The target was the HTH iclR-type domain-containing protein of Clostridium botulinum.

Target sequence: MVCIPNIYIKNFDNEYRVFFSSNFIKRYKLKPNLIDFLEFFIPIQLQKGIDEWVILKLERTAEKLNIPRPSLSRYLKQLEDANLLIHEDFRSTLWKINLNINIFID

Starting binder sequence: QFLSAEERAAKAAAIAEAGLRHFSSRSEQRAFLEMLLEKAKERKEIYPKYPQYAKQYEVVKGFLEAFEASGEGEEEEQ

Co-folded model of the target and the binder:
């Protein structure tokens, strides 16, 4: 029986494309904005290196994403509380994807 | 709020175009577009109250329809 990954990643010419299983979305009750954030973050994680810390400066990242800073803070907290992202320390700008979730890189 | 429906539709189109550029065989291209359509349909069904996913589904469906139409226009070498 084939185990369907929560997150499936395909690399098209050094552009990572991220696909989420429906079971993953339902299990974590991901709202559209959290899905959009993960689609932004995961390629950055992969280009930096798997299991490497990614710098997210809240003001600059919020400007880049054209969202209010409080919204970005809320998304990060929701993803951390769900154990999908790991924050190095509560004062740190360093984040990474939690590799204990079922991720497959094609 | 994060992405407008228009921006999300453009992203879906970009993904479809990237896959069509990446795969060289028509069979692989069709399989990729069908996979994208299935994923878009699943997300639309999970979030029926979010119209951006229905729009994304229609964008991908349009790519598949145009893809199939181009195959008809090319004529299989008889």
């Amino acid at each position: 029986m084939v185990c369907i990954p929560n997150i499936y990643i395909k690399n098209f010419d050094n552009e990572y494309r991220v696909f989420f299983s429906s079971n993953f979305i339902k299990r974590y009750k991901l709202k559209p904005n959290l899905i959009d954030f993960l689609e932004f973050f995961i390629p950055i994680q992969l280009q930096k290196g798997i299991d490497e810390w990614v710098i997210l400066k809240l003001e600059r990242t919020a400007e880049k994403l054209n969202i209010p800073r409080p919204s970005l803070s809320r998304y990060l907290k929701q993803l951390e509380d769900a154990n999908l992202l790991i924050h190095e320390d509560f004062r740190s700008t360093l984040w990474k994807i939690n590799l204990n979730i079922n991720i497959f890189i094609d | 709020q994060f992405l407008s429906a228009e921006e999300r539709a453009a992203k879906a189109a970009a993904i479809a175009e990237a896959g069509l550029r990446h795969f060289s065989s028509r069979s692989e291209q069709r399989a990729f577009l069908e996979m994208l359509l299935e994923k878009a349909k699943e997300r639309k069904e999970i979030y029926p109250k979010y119209p951006q996913y229905a729009k994304q589904y229609e964008v991908v469906k349009g790519f598949l329809e145009a893809f199939e139409a181009s195959g008809e226009g090319e004529e299989e070498e008889q």

All structures and binding outcomes described here were computational predictions, and none was measured.

## Round 1: position 15

Phenylalanine was placed at binder Ile15, a first-helix residue that rested against target Phe19. Predicted affinity was conserved, and the starting design remained the parent, the best design so far. The ring reached target Lys10, Phe12, Arg17 and Phe19, but salt bridges to target Glu39 and Asp13 were lost, possibly offsetting the added contact.

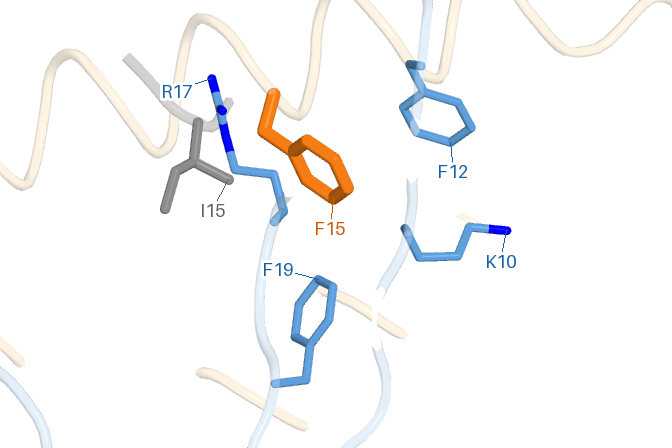
Phenylalanine (orange) in place of binder Ile15 (gray), with target Lys10, Phe12, Arg17 and Phe19 (blue). The close-ups each come from a single predicted structure, whose polar contacts are dashed; the description keeps to bonds found in a majority of the models.

## Round 2: position 47

Arginine replaced binder Tyr47, a loop residue that touched target Ile25 and hydrogen-bonded to the backbone of target Leu30. The variant was flagged as probably far looser than the parent and was dropped. No reliable pose emerged. A positive charge may have been unwelcome on this partly nonpolar patch, close to target Lys29 and Lys31.

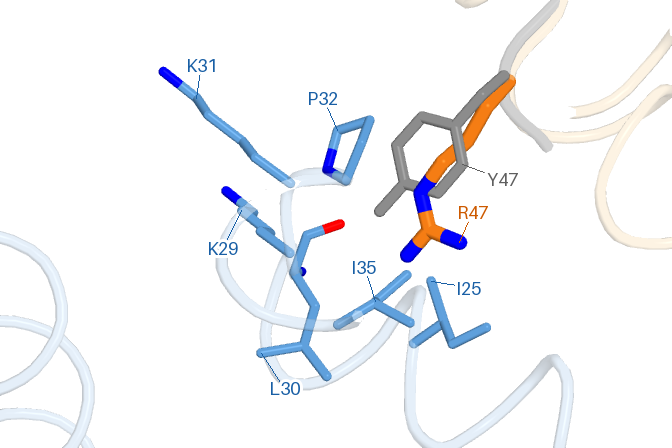
Arginine in place of binder Tyr47, overlaid on the parent's pose, with target Ile25, Lys29, Leu30, Lys31, Pro32 and Ile35.

## Round 3: position 2

Isoleucine replaced Phe2, which lay in the binder's N-terminal loop against target Asn33, Asp36, Phe37, Leu65, Ile67 and Tyr75. Set against the parent, the variant showed superior predicted binding and became the new parent. Isoleucine kept the same neighbors except Asn33. The compact, branched side chain may have fitted this largely hydrophobic site more comfortably, although the contacts alone did not explain the gain.

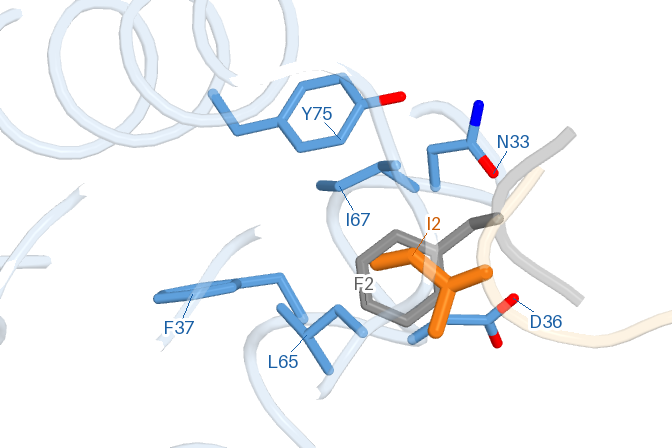
Isoleucine in place of binder Phe2, with target Asn33, Asp36, Phe37, Leu65, Ile67 and Tyr75.

## Round 4: positions 3, 15 and 50

The binder received glutamine in place of Leu3, arginine in place of Ile15 and methionine in place of Tyr50. In the parent, these residues touched target Asp36, Arg17 and Pro32, respectively. Computed affinity turned out far lower, and the set was discarded. The complex could not be modelled with confidence. Repulsion between the new arginine and target Arg17 was plausible, as was the loss of a ring against Pro32, but no single cause was isolated.

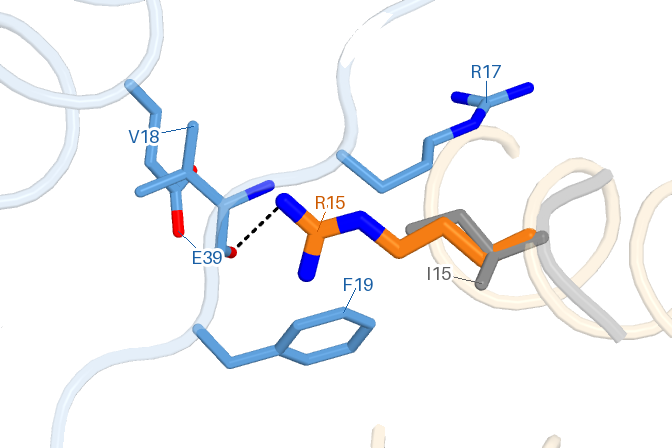
Arginine in place of binder Ile15, with target Arg17, Val18, Phe19 and Glu39.

## Round 5: position 23

Tryptophan replaced binder Phe23, a loop residue with no persistent target contact in this parent. The substitution left predicted affinity conserved and was not retained. The indole met target Lys10, as did binder His22. Target Phe19 gained binder Lys39 as a neighbor but lost binder Met35, so the larger ring seemed to redistribute contacts without net benefit.

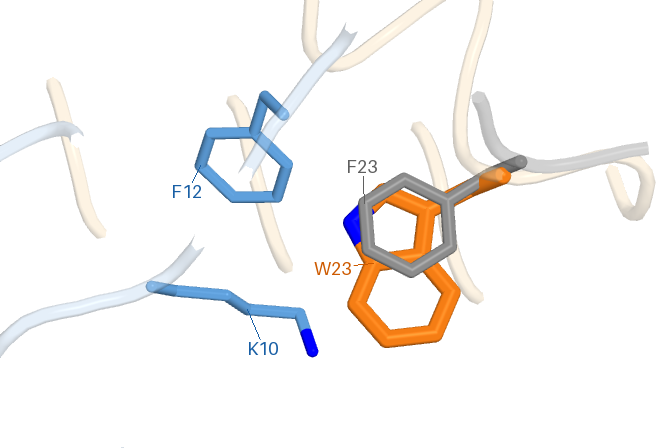
Tryptophan in place of binder Phe23, with target Lys10 and Phe12.

## Round 6: position 53

Lysine replaced Tyr53, which lay in the binder's third helix against target Pro32. The variant was rated as probably much looser, and the parent stood. Its placement on the target was uncertain. Aromatic rings stack well against proline, and a flexible, charged side chain presumably could not supply that flat surface.

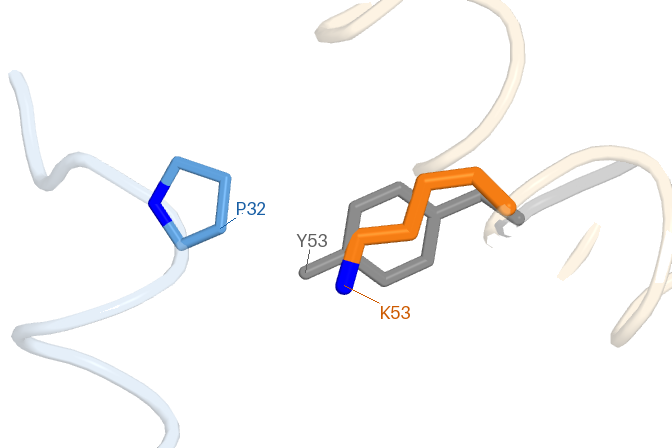
Lysine in place of binder Tyr53, with target Pro32.

## Round 7: position 15

Threonine replaced binder Ile15, which in this parent leaned on target Arg17. Modelled binding was superior, and the substitution was carried forward. Threonine hydrogen-bonded to Arg17 and touched both it and target Phe19, although the salt bridge from binder Arg21 to target Asp13 lapsed. Its smaller size, its hydroxyl or both could have suited the space between these charged and aromatic neighbors.

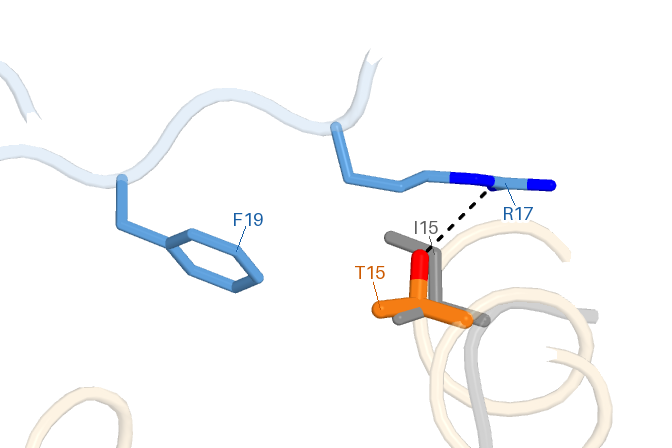
Threonine in place of binder Ile15, with target Arg17 and Phe19.

## Round 8: positions 46, 47 and 50

The binder received valine in place of Ile46, glycine in place of Tyr47 and histidine in place of Tyr50. Ile46, in the second helix, had touched target Ser22, Ile25 and Lys26. Tyr47 had met target Ile25, Leu30 and Lys31, and Tyr50 had met target Pro32. Predicted affinity turned out much lower, and the parent was kept. No dependable pose was obtained. The substitutions all removed nonpolar surface from one region, a likely cause, but their individual effects were unresolved.

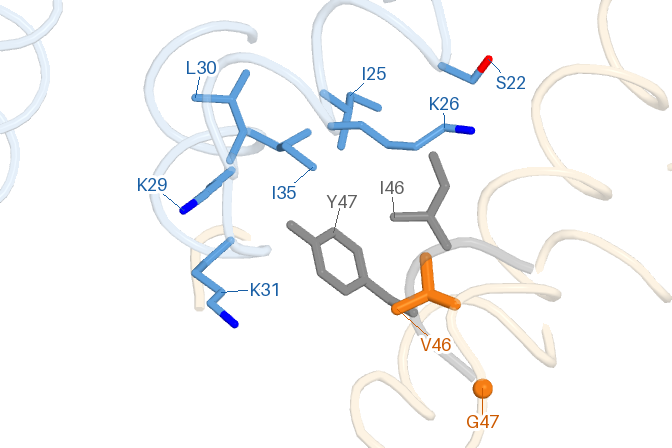
Glycine in place of binder Tyr47 and valine in place of Ile46, overlaid on the parent's pose, with target Ser22, Ile25, Lys26, Lys29, Leu30, Lys31 and Ile35.

## Round 9: position 38

Glutamine replaced binder Glu38, a second-helix residue that made no lasting contact with the target. Computed affinity was conserved, and the parent was unchanged. Glutamine also stayed clear of the target, which probably explained why removing the charge mattered little.

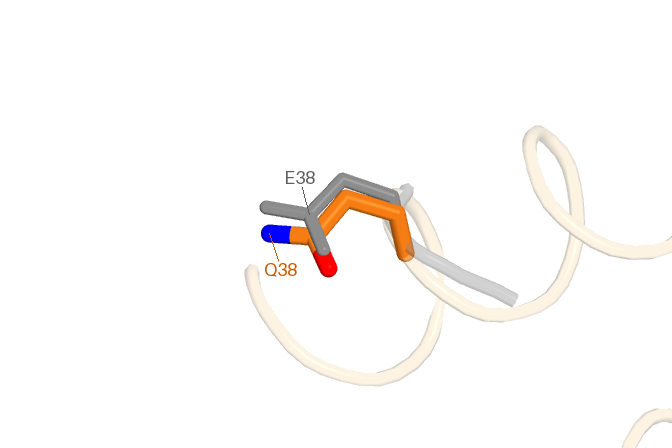
Glutamine in place of binder Glu38, with no target residue close enough to be drawn.

## Round 10: position 32

Glutamate replaced Phe32, which projected from the binder's second helix onto target Phe12 and Phe19. The variant was flagged as probably looser and was set aside. Glutamate formed a salt bridge with target Lys10 and still touched Phe12, but no longer reached Phe19. Binder Thr15 also lost its hydrogen bond to target Arg17 and its contact with Phe19, while binder Ala18 parted from Phe12. The ion pair apparently could not compensate for the disrupted aromatic cluster.

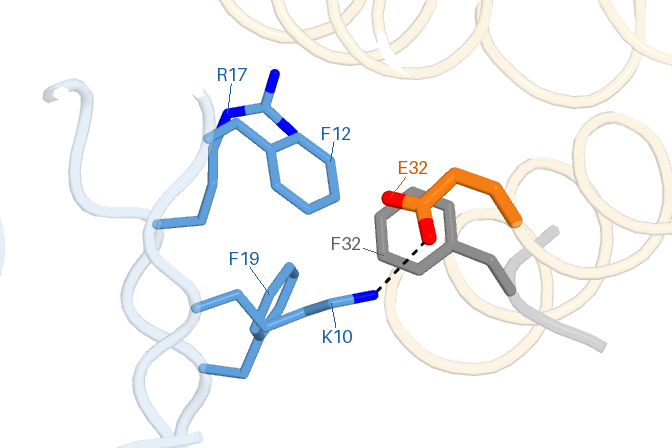
Glutamate in place of binder Phe32, with target Lys10, Phe12, Arg17 and Phe19.

## Round 11: positions 11, 39 and 42

The binder received histidine in place of Lys11, valine in place of Lys39 and threonine in place of Glu42. Lys11 had formed a salt bridge with target Glu39, Lys39 had grazed target Phe19, Phe20 and Ser21, and Glu42 had rested on target Ser22. Predicted binding was inferior to the parent's, and none was kept.

Histidine lay against target Arg17 without the salt bridge, while valine and threonine only brushed target Phe20 and Ser22, respectively. Binder Ile2 lost a backbone hydrogen bond to target Asn33, and binder Phe23 left target Phe12. The missing charge pair and shorter side chains may each have contributed.

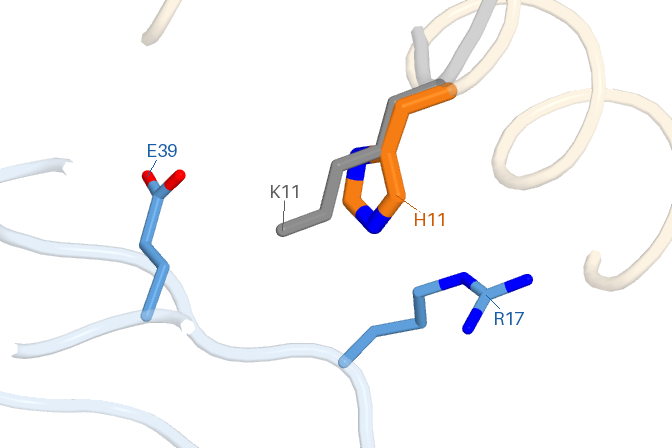
Histidine in place of binder Lys11, with target Arg17 and Glu39.

## Round 12: position 3

Glutamate replaced binder Leu3, a loop residue that touched target Asp36 and made a backbone hydrogen bond with it. Modelled affinity turned out unchanged, and leucine was retained. Both interactions survived, although the new carboxylate lay near the negative charges of target Asp36 and Glu39. The position may have relied mainly on its backbone, with solvent screening the repulsion.

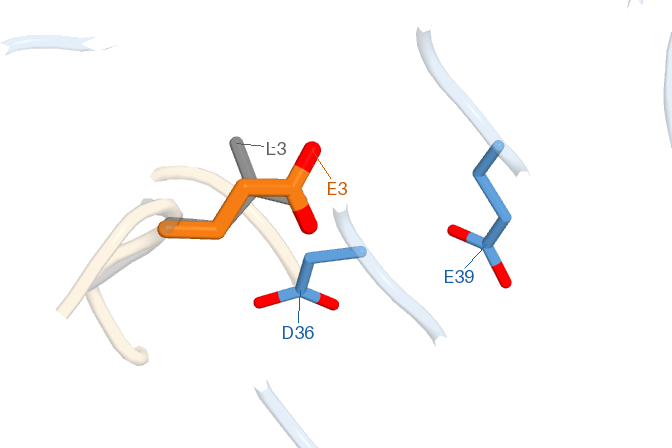
Glutamate in place of binder Leu3, with target Asp36 and Glu39.

## Round 13: positions 38, 39 and 52

The binder received glutamine in place of Glu38, leucine in place of Lys39 and proline in place of Gln52. Glu38 had no stable partner, Lys39 skimmed target Phe19, Phe20 and Ser21, and Gln52, in the third helix, skimmed target Pro32. Together, the substitutions improved predicted affinity, and this variant became the parent.

Leucine nestled against target Val2, Ile4 and Phe19, glutamine met target Met1 and Val2, and proline made no sustained contact. Binder Glu42 gained contact with target Met1 and a hydrogen bond to target Ser22. The salt bridge from binder Arg21 to target Asp13 returned, although packing against target Arg17 and Ile25 diminished. Engagement of the target's hydrophobic N-terminus was a plausible source of the gain. Glutamine alone had been neutral in round 9, but leucine and proline were never tested separately.

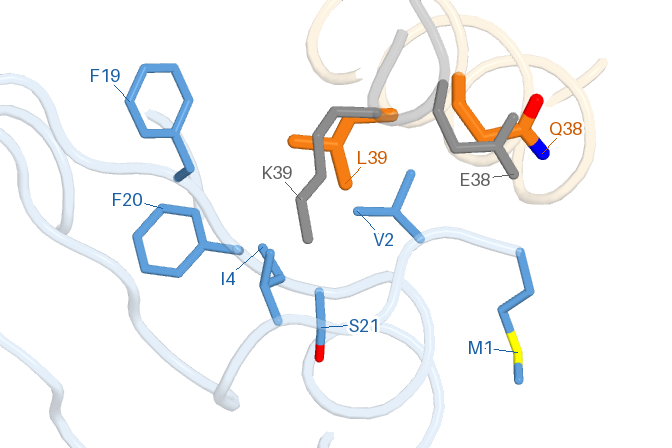
Leucine in place of binder Lys39 and glutamine in place of Glu38, with target Met1, Val2, Ile4, Phe19, Phe20 and Ser21.

## Round 14: position 14

Serine replaced binder Ala14, a first-helix residue in marginal contact with target Arg17. Binding was judged probably indistinguishable from the parent's, and alanine stayed. Serine hydrogen-bonded to Arg17, but binder Arg43 lost its salt bridge with target Glu39, so one polar interaction may simply have been traded for another.

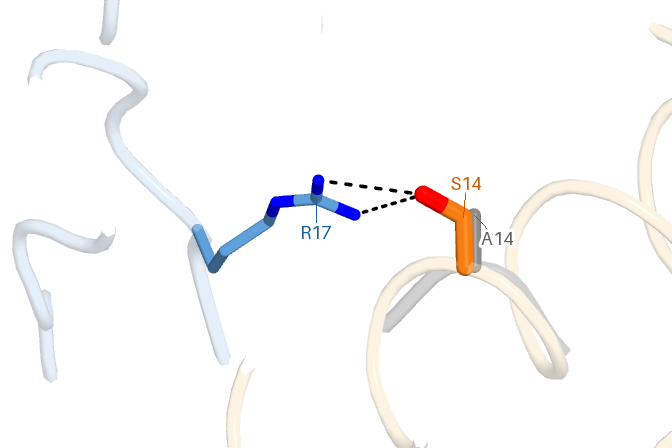
Serine in place of binder Ala14, with target Arg17.

## Round 15: position 15

Valine replaced binder Thr15, which hydrogen-bonded to target Arg17 and touched target Phe19. Set against the parent, the variant was indistinguishable in computed binding, and threonine was kept. Valine contacted both residues without the hydrogen bond, and binder His22 gained contact with target Lys10. Because valine and threonine are similar in shape, a small branched side chain probably mattered more here than the hydroxyl.

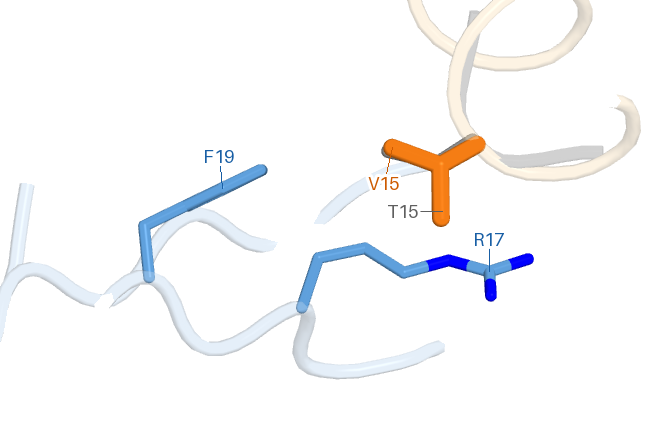
Valine in place of binder Thr15, with target Arg17 and Phe19.

## Round 16: position 47

Leucine replaced binder Tyr47, which now lay against target Leu30, Lys31 and Pro32 and hydrogen-bonded to the Leu30 backbone. Predicted affinity turned out unchanged, and the parent was retained. Leucine only grazed target Ile25, Leu30 and Ile35, and salt bridges to target Asp13 and Glu39 disappeared. The contacts did not explain this tolerance. Taken with round 2, it suggested that the site accepted an uncharged, hydrophobic residue without requiring tyrosine's hydrogen bond.

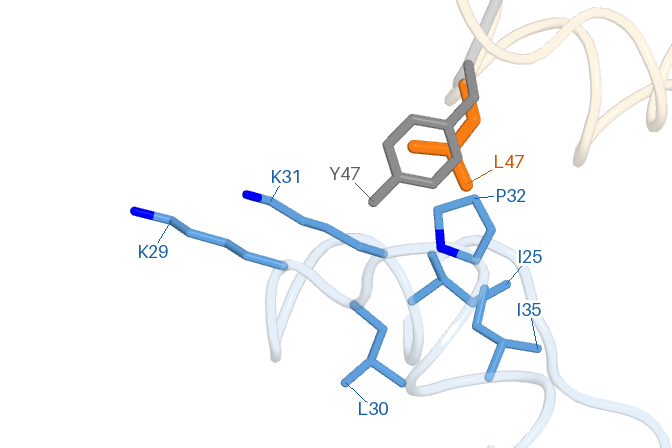
Leucine in place of binder Tyr47, with target Ile25, Lys29, Leu30, Lys31, Pro32 and Ile35.

## Round 17: position 34

Glutamine replaced binder Glu34, a second-helix residue without a consistent target partner. Modelled affinity was conserved, and the substitution was not adopted. Glutamine likewise stayed off the interface, so the charge appeared unimportant for binding.

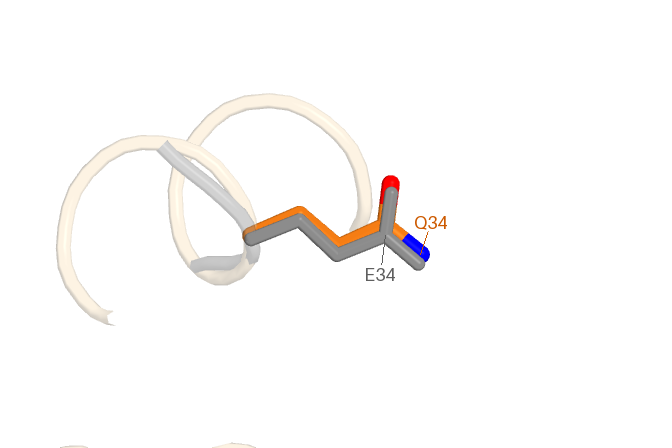
Glutamine in place of binder Glu34, with no target residue close enough to be drawn.

## Final design and target preferences

The best design was the round 13 variant, with Ile2, Thr15, Gln38, Leu39 and Pro52. It had a confidently modelled interface and was predicted to bind far better than the starting binder.

Final binder sequence: QILSAEERAAKAAATAEAGLRHFSSRSEQRAFLEMLLQLAKERKEIYPKYPPYAKQYEVVKGFLEAFEASGEGEEEEQ

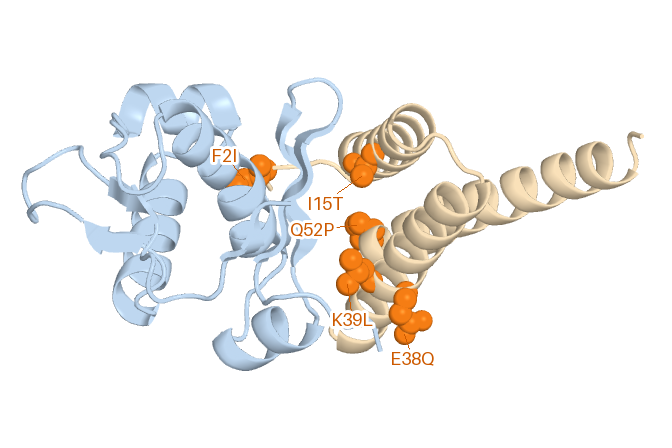
The final complex, with the target in pale blue, the binder in pale orange and side chains that differ from the start as orange spheres.

The predictions favored well-fitted nonpolar contacts over added bulk or extra polar bonds. At binder position 2, isoleucine was preferred to phenylalanine against target Phe37, Leu65, Ile67 and Tyr75. Target Phe12 and Phe19 were best served by phenylalanine at binder position 32 and a small branched residue at 15, with binder Met35 and Leu36 alongside. Leucine at 39, within a favorable combination, extended this cluster to target Val2 and Ile4.

Around target Ile25, Leu30 and Pro32, the models favored tyrosine or leucine at binder position 47 and tyrosine at 53. Binder Ile46 and Tyr50 also contacted this region, but were changed only in combinations. The same limit applied to binder Lys11 and Glu42, which paired with target Glu39 and Ser22.

The clearest substitutions to avoid were charges in place of the binder's aromatic residues at 32, 47 and 53, even where a salt bridge formed. Single substitutions at binder positions 3, 14, 23, 34 and 38 made little predicted difference.